# Side-chain recognition between a minibinder and a TonB C-terminal domain-containing protein

Target sequence, from a Chryseobacterium TonB C-terminal domain-containing protein: MEAGNSKRRTCTLPIYFSIDIEEILKLNLNIYIWQNLIMKRLLICLSILFYQVYFSQAASEASISYSVPEDIAQKFNYKAWNDENKLMTIPEFPGGISEFRKEFANNFDTSALQKVKGQVSTIVYFSIETDGKILQVFAQGNNAEFNQEAERTVRSIKKTWTPAKKNGAPIRYIFQVPLKMQFE

Starting sequence of the 94-residue minibinder: DDDDLFLVSGFFNKNPKSPEDEVKNMLEVIIEMVAKGEMPEEQADHLFQFMAKDFDLEMVLPILIELYEDPDKSEEEKEVAAQLIQEAIEKLAQ

Here is the predicted structure of the unmutated complex.
Amino acid sequence: MEAGNSKRRTCTLPIYFSIDIEEILKLNLNIYIWQNLIMKRLLICLSILFYQVYFSQAASEASISYSVPEDIAQKFNYKAWNDENKLMTIPEFPGGISEFRKEFANNFDTSALQKVKGQVSTIVYFSIETDGKILQVFAQGNNAEFNQEAERTVRSIKKTWTPAKKNGAPIRYIFQVPLKMQFE
Amino acid sequence: DDDDLFLVSGFFNKNPKSPEDEVKNMLEVIIEMVAKGEMPEEQADHLFQFMAKDFDLEMVLPILIELYEDPDKSEEEKEVAAQLIQEAIEKLAQ
């Protein structure tokens, strides 16, 4: 008697749905039962738990590692490391990433790039030393003039970083920033 | 002529419309570059950790879920977004 009637029952067709939410609801099958306040709270809790389980099942091991491309590590004389049980902090700029972005944008001089056309991209690597100052800078990208200006801009930002730390001691850290622009 | 700067990727946009728009634009650049193989996953994790110190993860997570659920994103982009979602959830649990 129930074969073929799942299409004839009043199922809510949500305008917006995720497969995860529908999978939870399939276990219970009757939408007007779910209008009860207690059942609504249970469904909300189950969806939160499902998101946590669903995304955590895709997670890899909790190993913490940091590396840079080998050619960049050699250029900077940087020893790669991996320590599964260490405490490490990343460097911090005064005022955070928003302030760093603003200073970069304000110092970036497009007048040197007036003949550049089309899309250009680079990744700017720079070392933040144990005293929080930038020492080495290298931009690896597809346009030499763009790379040179990106390097100059990073060097022009004089504020002192809070250095990276490993087990409470300052360490040298290579920061990596993508830069992509379209010139017309 | 500043018109060229308006075509700059969202990561260095001088004039974001809101903090949420700023975060979304930065995440889109990271996700796109990792999915295309233009940025190693280690660099993306580093940039995400840098962002996560400055932005409220309770604001960042819904934006990541929006990007994960966007039908216009590739499967590779959705995989990167899922990894960032898991990292955000782990940080929120701390």

The site on the target combines strands (around Ser121 and Ile123, and from Tyr173 to Phe183) with a helical stretch that includes Ile97, Ser98 and Arg101. Loops contribute Tyr66, Ile90 and Glu92. All structures and binding effects described here, however plausible, are computed rather than measured.

Each step edits the binder and is compared with the parent sequence, the best design up to that point.

## 1. M33F/F50M

Met33 lies in the binder's first helix and Phe50 in its second. Neither has assignable contacts, because the starting design cannot be placed reliably on the target. The variant is a far better predicted binder and becomes the parent sequence.

Phe33 rests against target Ser121, Ile123, Pro178 and Lys180, while Met50 meets target Ile90, Ile97 and Phe175. A flat ring may suit the strand surface, and a flexible chain the hydrophobic cluster, but neither edit can be credited alone.

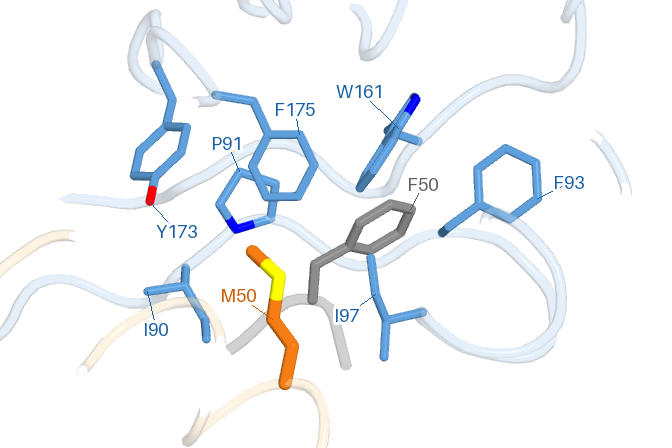
F50M near target Ile90, Ile97 and Phe175, with the old side chain in gray, the new one in orange and target residues in blue. Throughout, dashed lines are the polar contacts of just the one model drawn; the text counts only contacts that most of the models share.

## 2. L92K

Leu92, in the binder's fourth helix, makes no lasting contact with the target. The ranking is essentially unchanged, and the parent sequence stays. Lysine finds no partner either, which probably explains why the added charge matters so little.

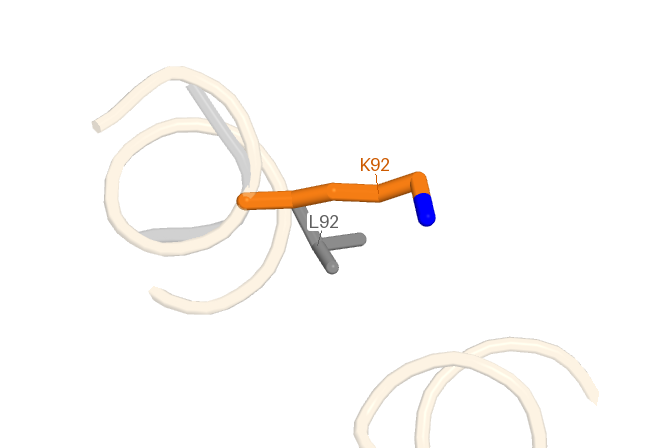
L92K, with the old binder overlaid on the new pose and no target residue near enough to draw.

## 3. D70E

Asp70 sits in a binder loop and does not consistently engage the target. The variant ranks about level and is set aside. Glutamate keeps the charge and likewise stays unengaged. Binder Leu7 loses its packing against target Gln182, at no evident cost.

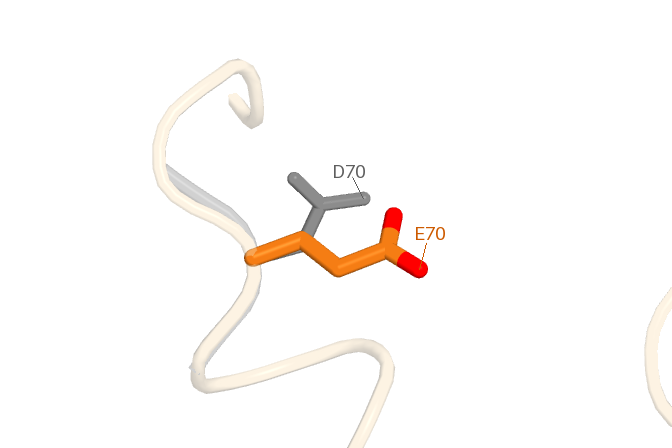
D70E, with the old binder superposed on the new pose and no target residue within drawing range.

## 4. K14E/P71W

Of these binder loop residues, Lys14 leans on target Ala105, while Pro71 has no regular partner. Predicted binding is about the same, so neither edit is kept. Glu14 still meets target Ala105, and Trp71 gains no contact. Alanine's methyl group is presumably indifferent to the sign of a neighboring charge.

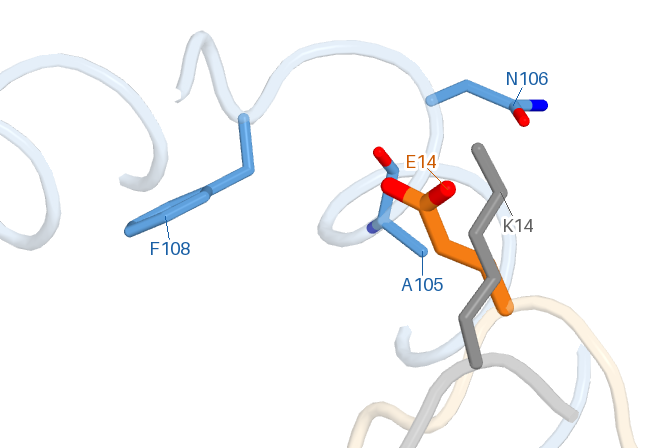
K14E beside target Ala105, Asn106 and Phe108.

## 5. M51I

Met51, in the binder's second helix, only grazes target Ile97. The variant ranks better, and the edit is carried forward. Ile51 makes the same marginal contact, so the contacts do not explain the gain. A less flexible side chain might firm up the binder's own packing.

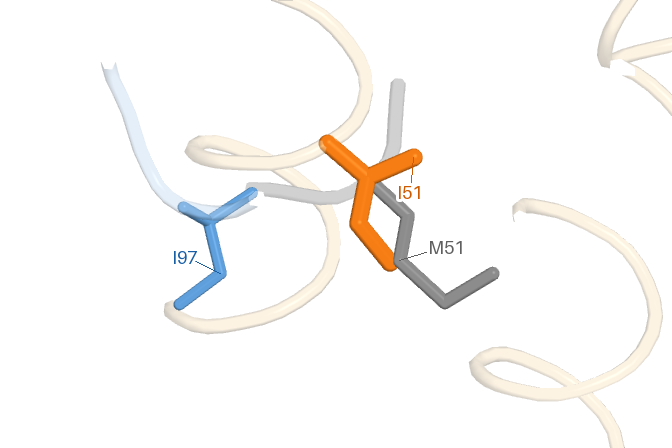
M51I next to target Ile97.

## 6. K14S/E42N

Binder Lys14 lies against target Ala105, and Glu42, in the binder's second helix, hydrogen-bonds to target Ser67. The result is a poorer predicted binder, and both edits are dropped.

Ser14 merely brushes target Lys102, Ala105 and Asn106. Asn42 skims target Ser65, Tyr66 and Ser67 without the hydrogen bond. New contacts from binder Gly10 to target Arg101 and from binder Met26 to target Ile97 do not compensate. Shorter reach, at either position or both, is a plausible cause.

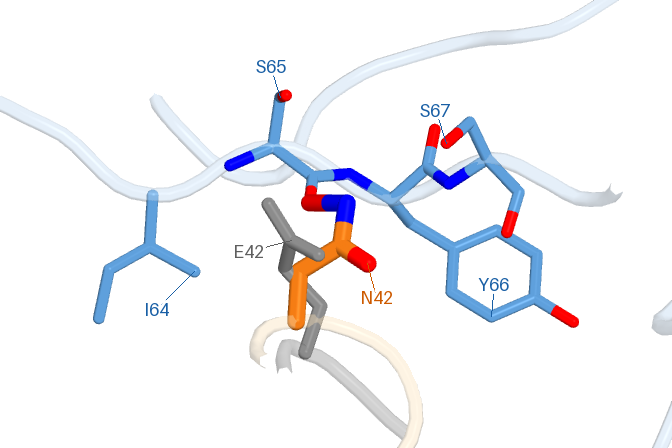
E42N alongside the target loop from Ile64 to Ser67.

## 7. F12G

Phe12 extends from a binder loop onto target Phe104, Val177 and Leu179. The glycine variant is a better predicted binder and takes over as the parent sequence.

Gly12 has only faint contact with target Phe104, Ala105 and Leu179. However, binder Phe11 now meets target Arg101, and binder Glu42 lies against target Tyr66 and hydrogen-bonds to its backbone. Removing the ring may let the loop relax and the binder settle, which suggests that a hydrophobic contact is not always worth its bulk.

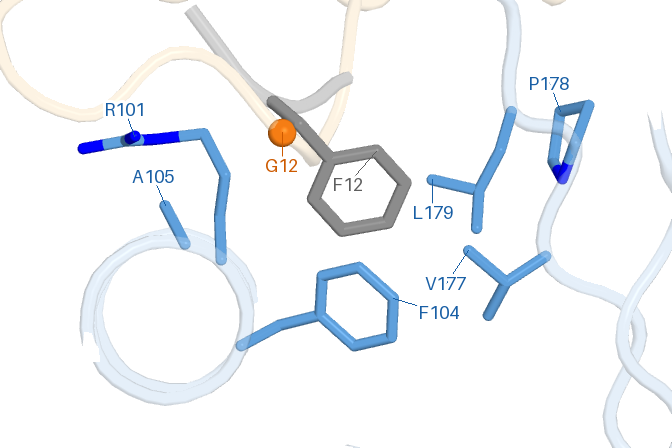
F12G among target Arg101, Phe104, Ala105, Val177 and Leu179.

## 8. F6Y

Phe6, on the binder's strand, contacts target Thr110 and Phe183. The ranking hardly moves, and phenylalanine is retained. Tyr6 keeps those contacts, reaches target Met181 and hydrogen-bonds to target Thr110, while binder Glu42 loses its hold on target Tyr66. Either ring seems to serve, perhaps because the new bond only replaces one to water.

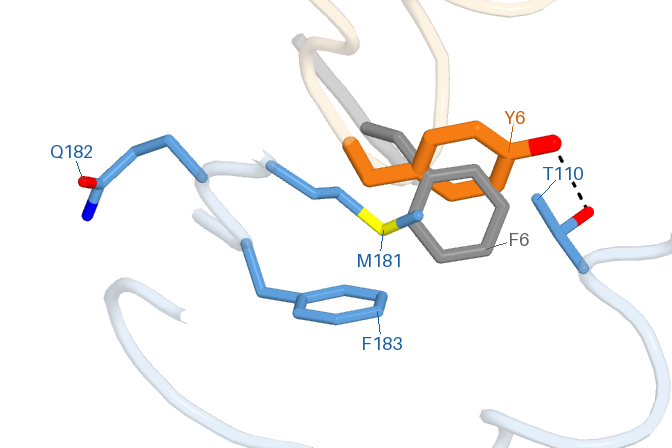
F6Y near target Thr110, Met181 and Phe183, with the old binder overlaid on the new pose.

## 9. S9W/Q49L

Ser9, on the binder's strand, touches target Lys180 and pairs with it backbone to backbone. Gln49, in the second helix, rests on target Ile90. This variant is a comparable predicted binder and is not adopted.

Trp9 preserves the pairing and spreads over target Met181 and Gln182, while Leu49 scarcely reaches target Ile90. Binder Glu42 switches its hydrogen bond from target Tyr66 to Ser67, and binder Leu5 loses its backbone bond to target Glu184. Gains and losses may cancel.

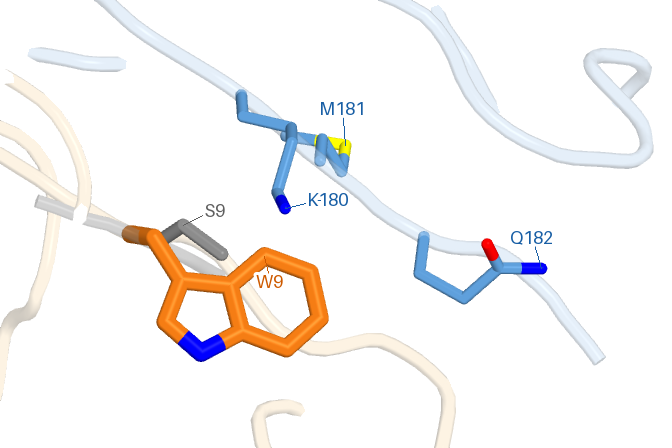
S9W against target Lys180, Met181 and Gln182.

## 10. M39L/D54N

Met39, in a binder loop, contacts target Pro178. Asp54, in the second helix, sits against target Gly96 and Ile97 and hydrogen-bonds to the target backbone at Ile97 and Ser98. The pair ranks better and enters the parent sequence.

Leu39 covers target Ile123 and Gln176 as well as Pro178, and Asn54 keeps the aspartate's contacts. Target Gln176 also gains packing from binder Pro40 and a bond to its backbone from binder Gln43, although binder Glu42 loses its bond to target Tyr66. Branched leucine may fit the strands more snugly, but removing the charge at position 54 could also contribute.

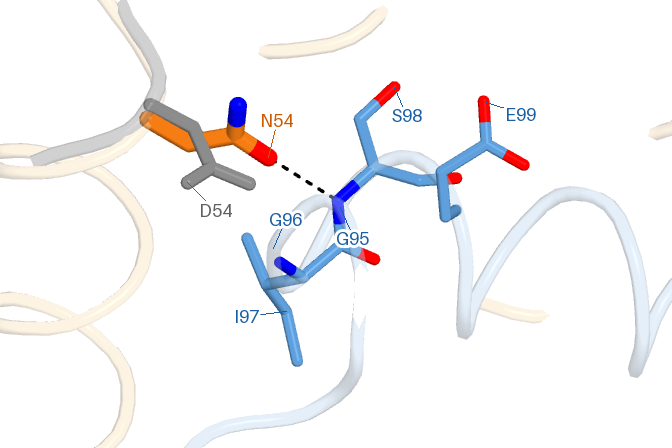
D54N beside target Gly96, Ile97 and Ser98.

## 11. F6K/V8S

On the binder's strand, Phe6 contacts target Thr110, Met181 and Phe183, and Val8 also meets Met181. The variant ranks far worse and is discarded. It has no dependable placement from which to read contacts. Polar side chains probably deprive the strand of the hydrophobic face it presents to the target.

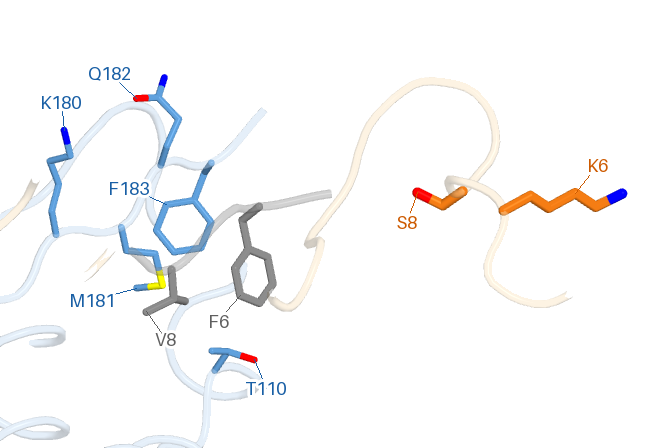
F6K/V8S near target Thr110, Met181 and Phe183, with the variant overlaid on the earlier design's pose.

## 12. F6K

Binder Phe6, which covers target Thr110, Met181 and Phe183, now changes alone. The variant is a poorer predicted binder, so the parent sequence stands.

Lys6 leaves that patch for a salt bridge with target Glu184. Binder Leu5 loses its backbone bond to that glutamate, and binder Pro40 and Gln43 lose contacts with target Gln176. The ion pair appears a poor exchange for aromatic packing. The milder loss than in step 11 implies that V8S adds damage, at least alongside F6K.

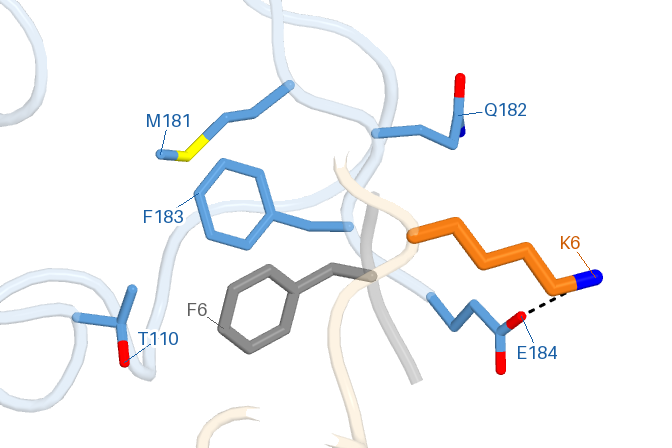
F6K with target Thr110, Met181, Phe183 and Glu184.

## 13. E22Q/F33I

In the binder's first helix, Glu22 forms a salt bridge with target Arg101 and a hydrogen bond with target Ser98, while Phe33 covers target Ser121, Ile123 and Pro178. Predicted binding is far poorer, and the edits are rejected.

No trustworthy arrangement of the complex emerges. Glutamine cannot supply the charge for a salt bridge, and isoleucine lacks the ring's broad face, so either loss could be responsible.

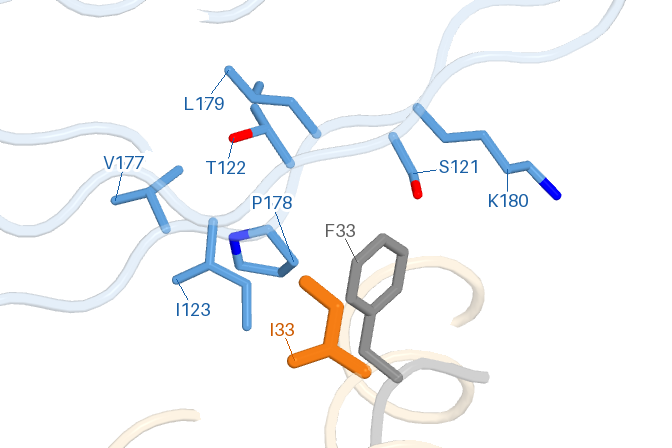
F33I near target Ser121, Ile123 and Pro178, with the variant superposed on the earlier design's pose.

## 14. F11Q/N54V

Phe11, in a binder loop, nestles against target Ile97, Val177 and Pro178. Binder Asn54 hydrogen-bonds to the target backbone at Ile97 and Ser98. The variant ranks far worse and is not kept.

The binder adopts a different pose, with Gln11 just grazing target Gln182 and Val54 against target Ile97. Valine's side chain cannot hydrogen-bond, and glutamine is ill suited to a nonpolar patch. Both changes may contribute.

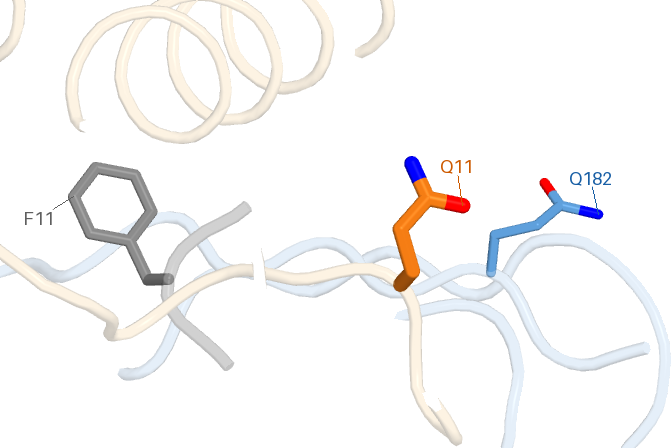
F11Q near target Gln182, with the old binder overlaid on the new pose.

## 15. L39K/Q86I

Binder Leu39 lies on target Ile123, Gln176 and Pro178, whereas Gln86, in the binder's fourth helix, has no persistent target partner. The outcome is a far poorer predicted binder, and the parent sequence is unchanged.

The variant cannot be positioned with confidence. A charge on the largely nonpolar patch at binder position 39 is the likelier cause, though Q86I is not excluded.

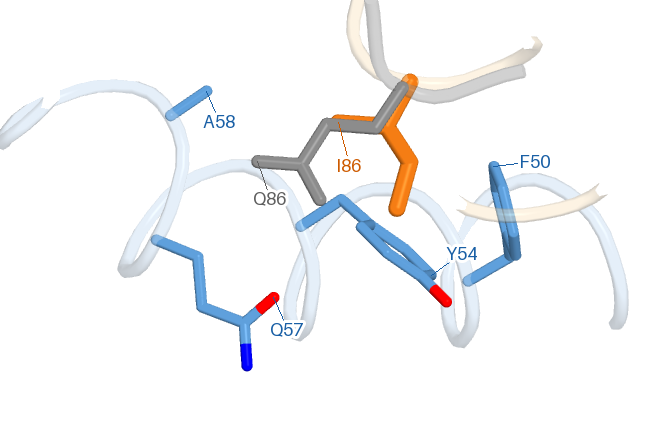
Q86I with target Phe50, Tyr54, Gln57 and Ala58, the variant being overlaid on the earlier design's pose.

## 16. Q49L

Binder Gln49, which rests on target Ile90, changes here without S9W. The variant ranks about the same, and glutamine stays. As in step 9, Leu49 makes only glancing contact with target Ile90, so its added hydrophobicity probably goes unused.

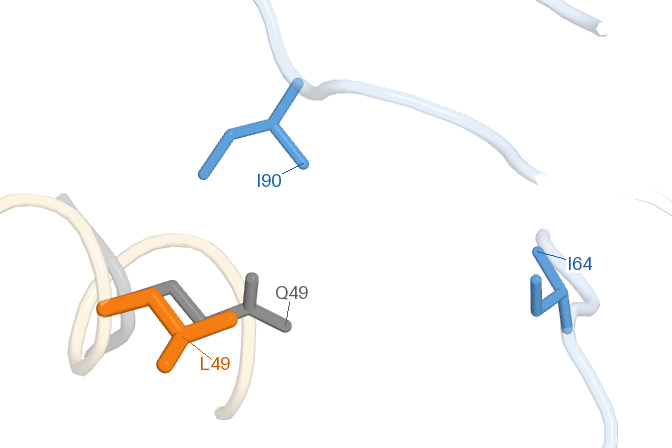
Q49L near target Ile64 and Ile90.

## The resulting design

The best design overall is that of step 10. It carries F12G/M33F/M39L/F50M/M51I/D54N and is a far better predicted binder than the start, with a confidently modelled interface.

Final binder sequence: DDDDLFLVSGFGNKNPKSPEDEVKNMLEVIIEFVAKGELPEEQADHLFQMIAKNFDLEMVLPILIELYEDPDKSEEEKEVAAQLIQEAIEKLAQ

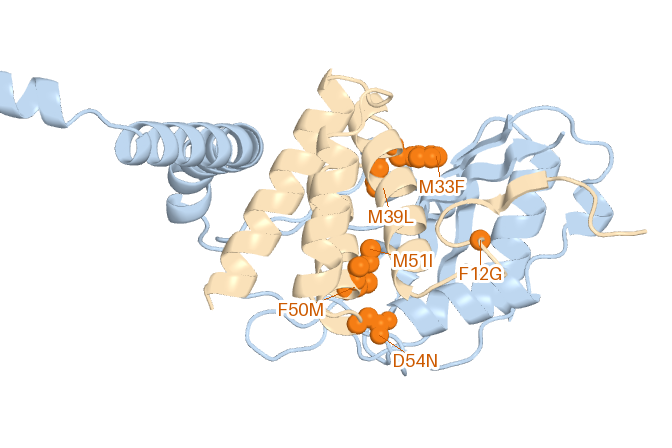
The whole final complex, with the target in pale blue, the binder in pale orange and side chains that differ from the start as orange spheres.

## What this target wants from a binder

The predictions favor backbone pairing of binder Leu5, Leu7 and Ser9 with target Glu184, Gln182 and Lys180, supported by an aromatic ring at binder position 6 and a nonpolar side chain at 8. They also favor hydrophobic cover from binder Phe11, Phe33 and Leu39 around target Pro178, and from binder Met50 among target Ile90, Ile97 and Phe175. The evidence for these last four positions comes from paired edits. Individually, glycine at binder position 12 and isoleucine at 51 rank better despite little direct contact.

The favored polar arrangement sets binder Glu22 against target Arg101, binder Glu42 beside target Tyr66, and binder Asn54 on the target backbone at Ile97 and Ser98, although none is tested alone.

The predictions argue against lysine at binder position 6 and, less directly, against polar or charged residues at 8, 11 and 39, loss of the ring at 33, and loss of hydrogen bonding at 54. The edits at noncontacting binder positions 70, 71 and 92 offer no predicted benefit.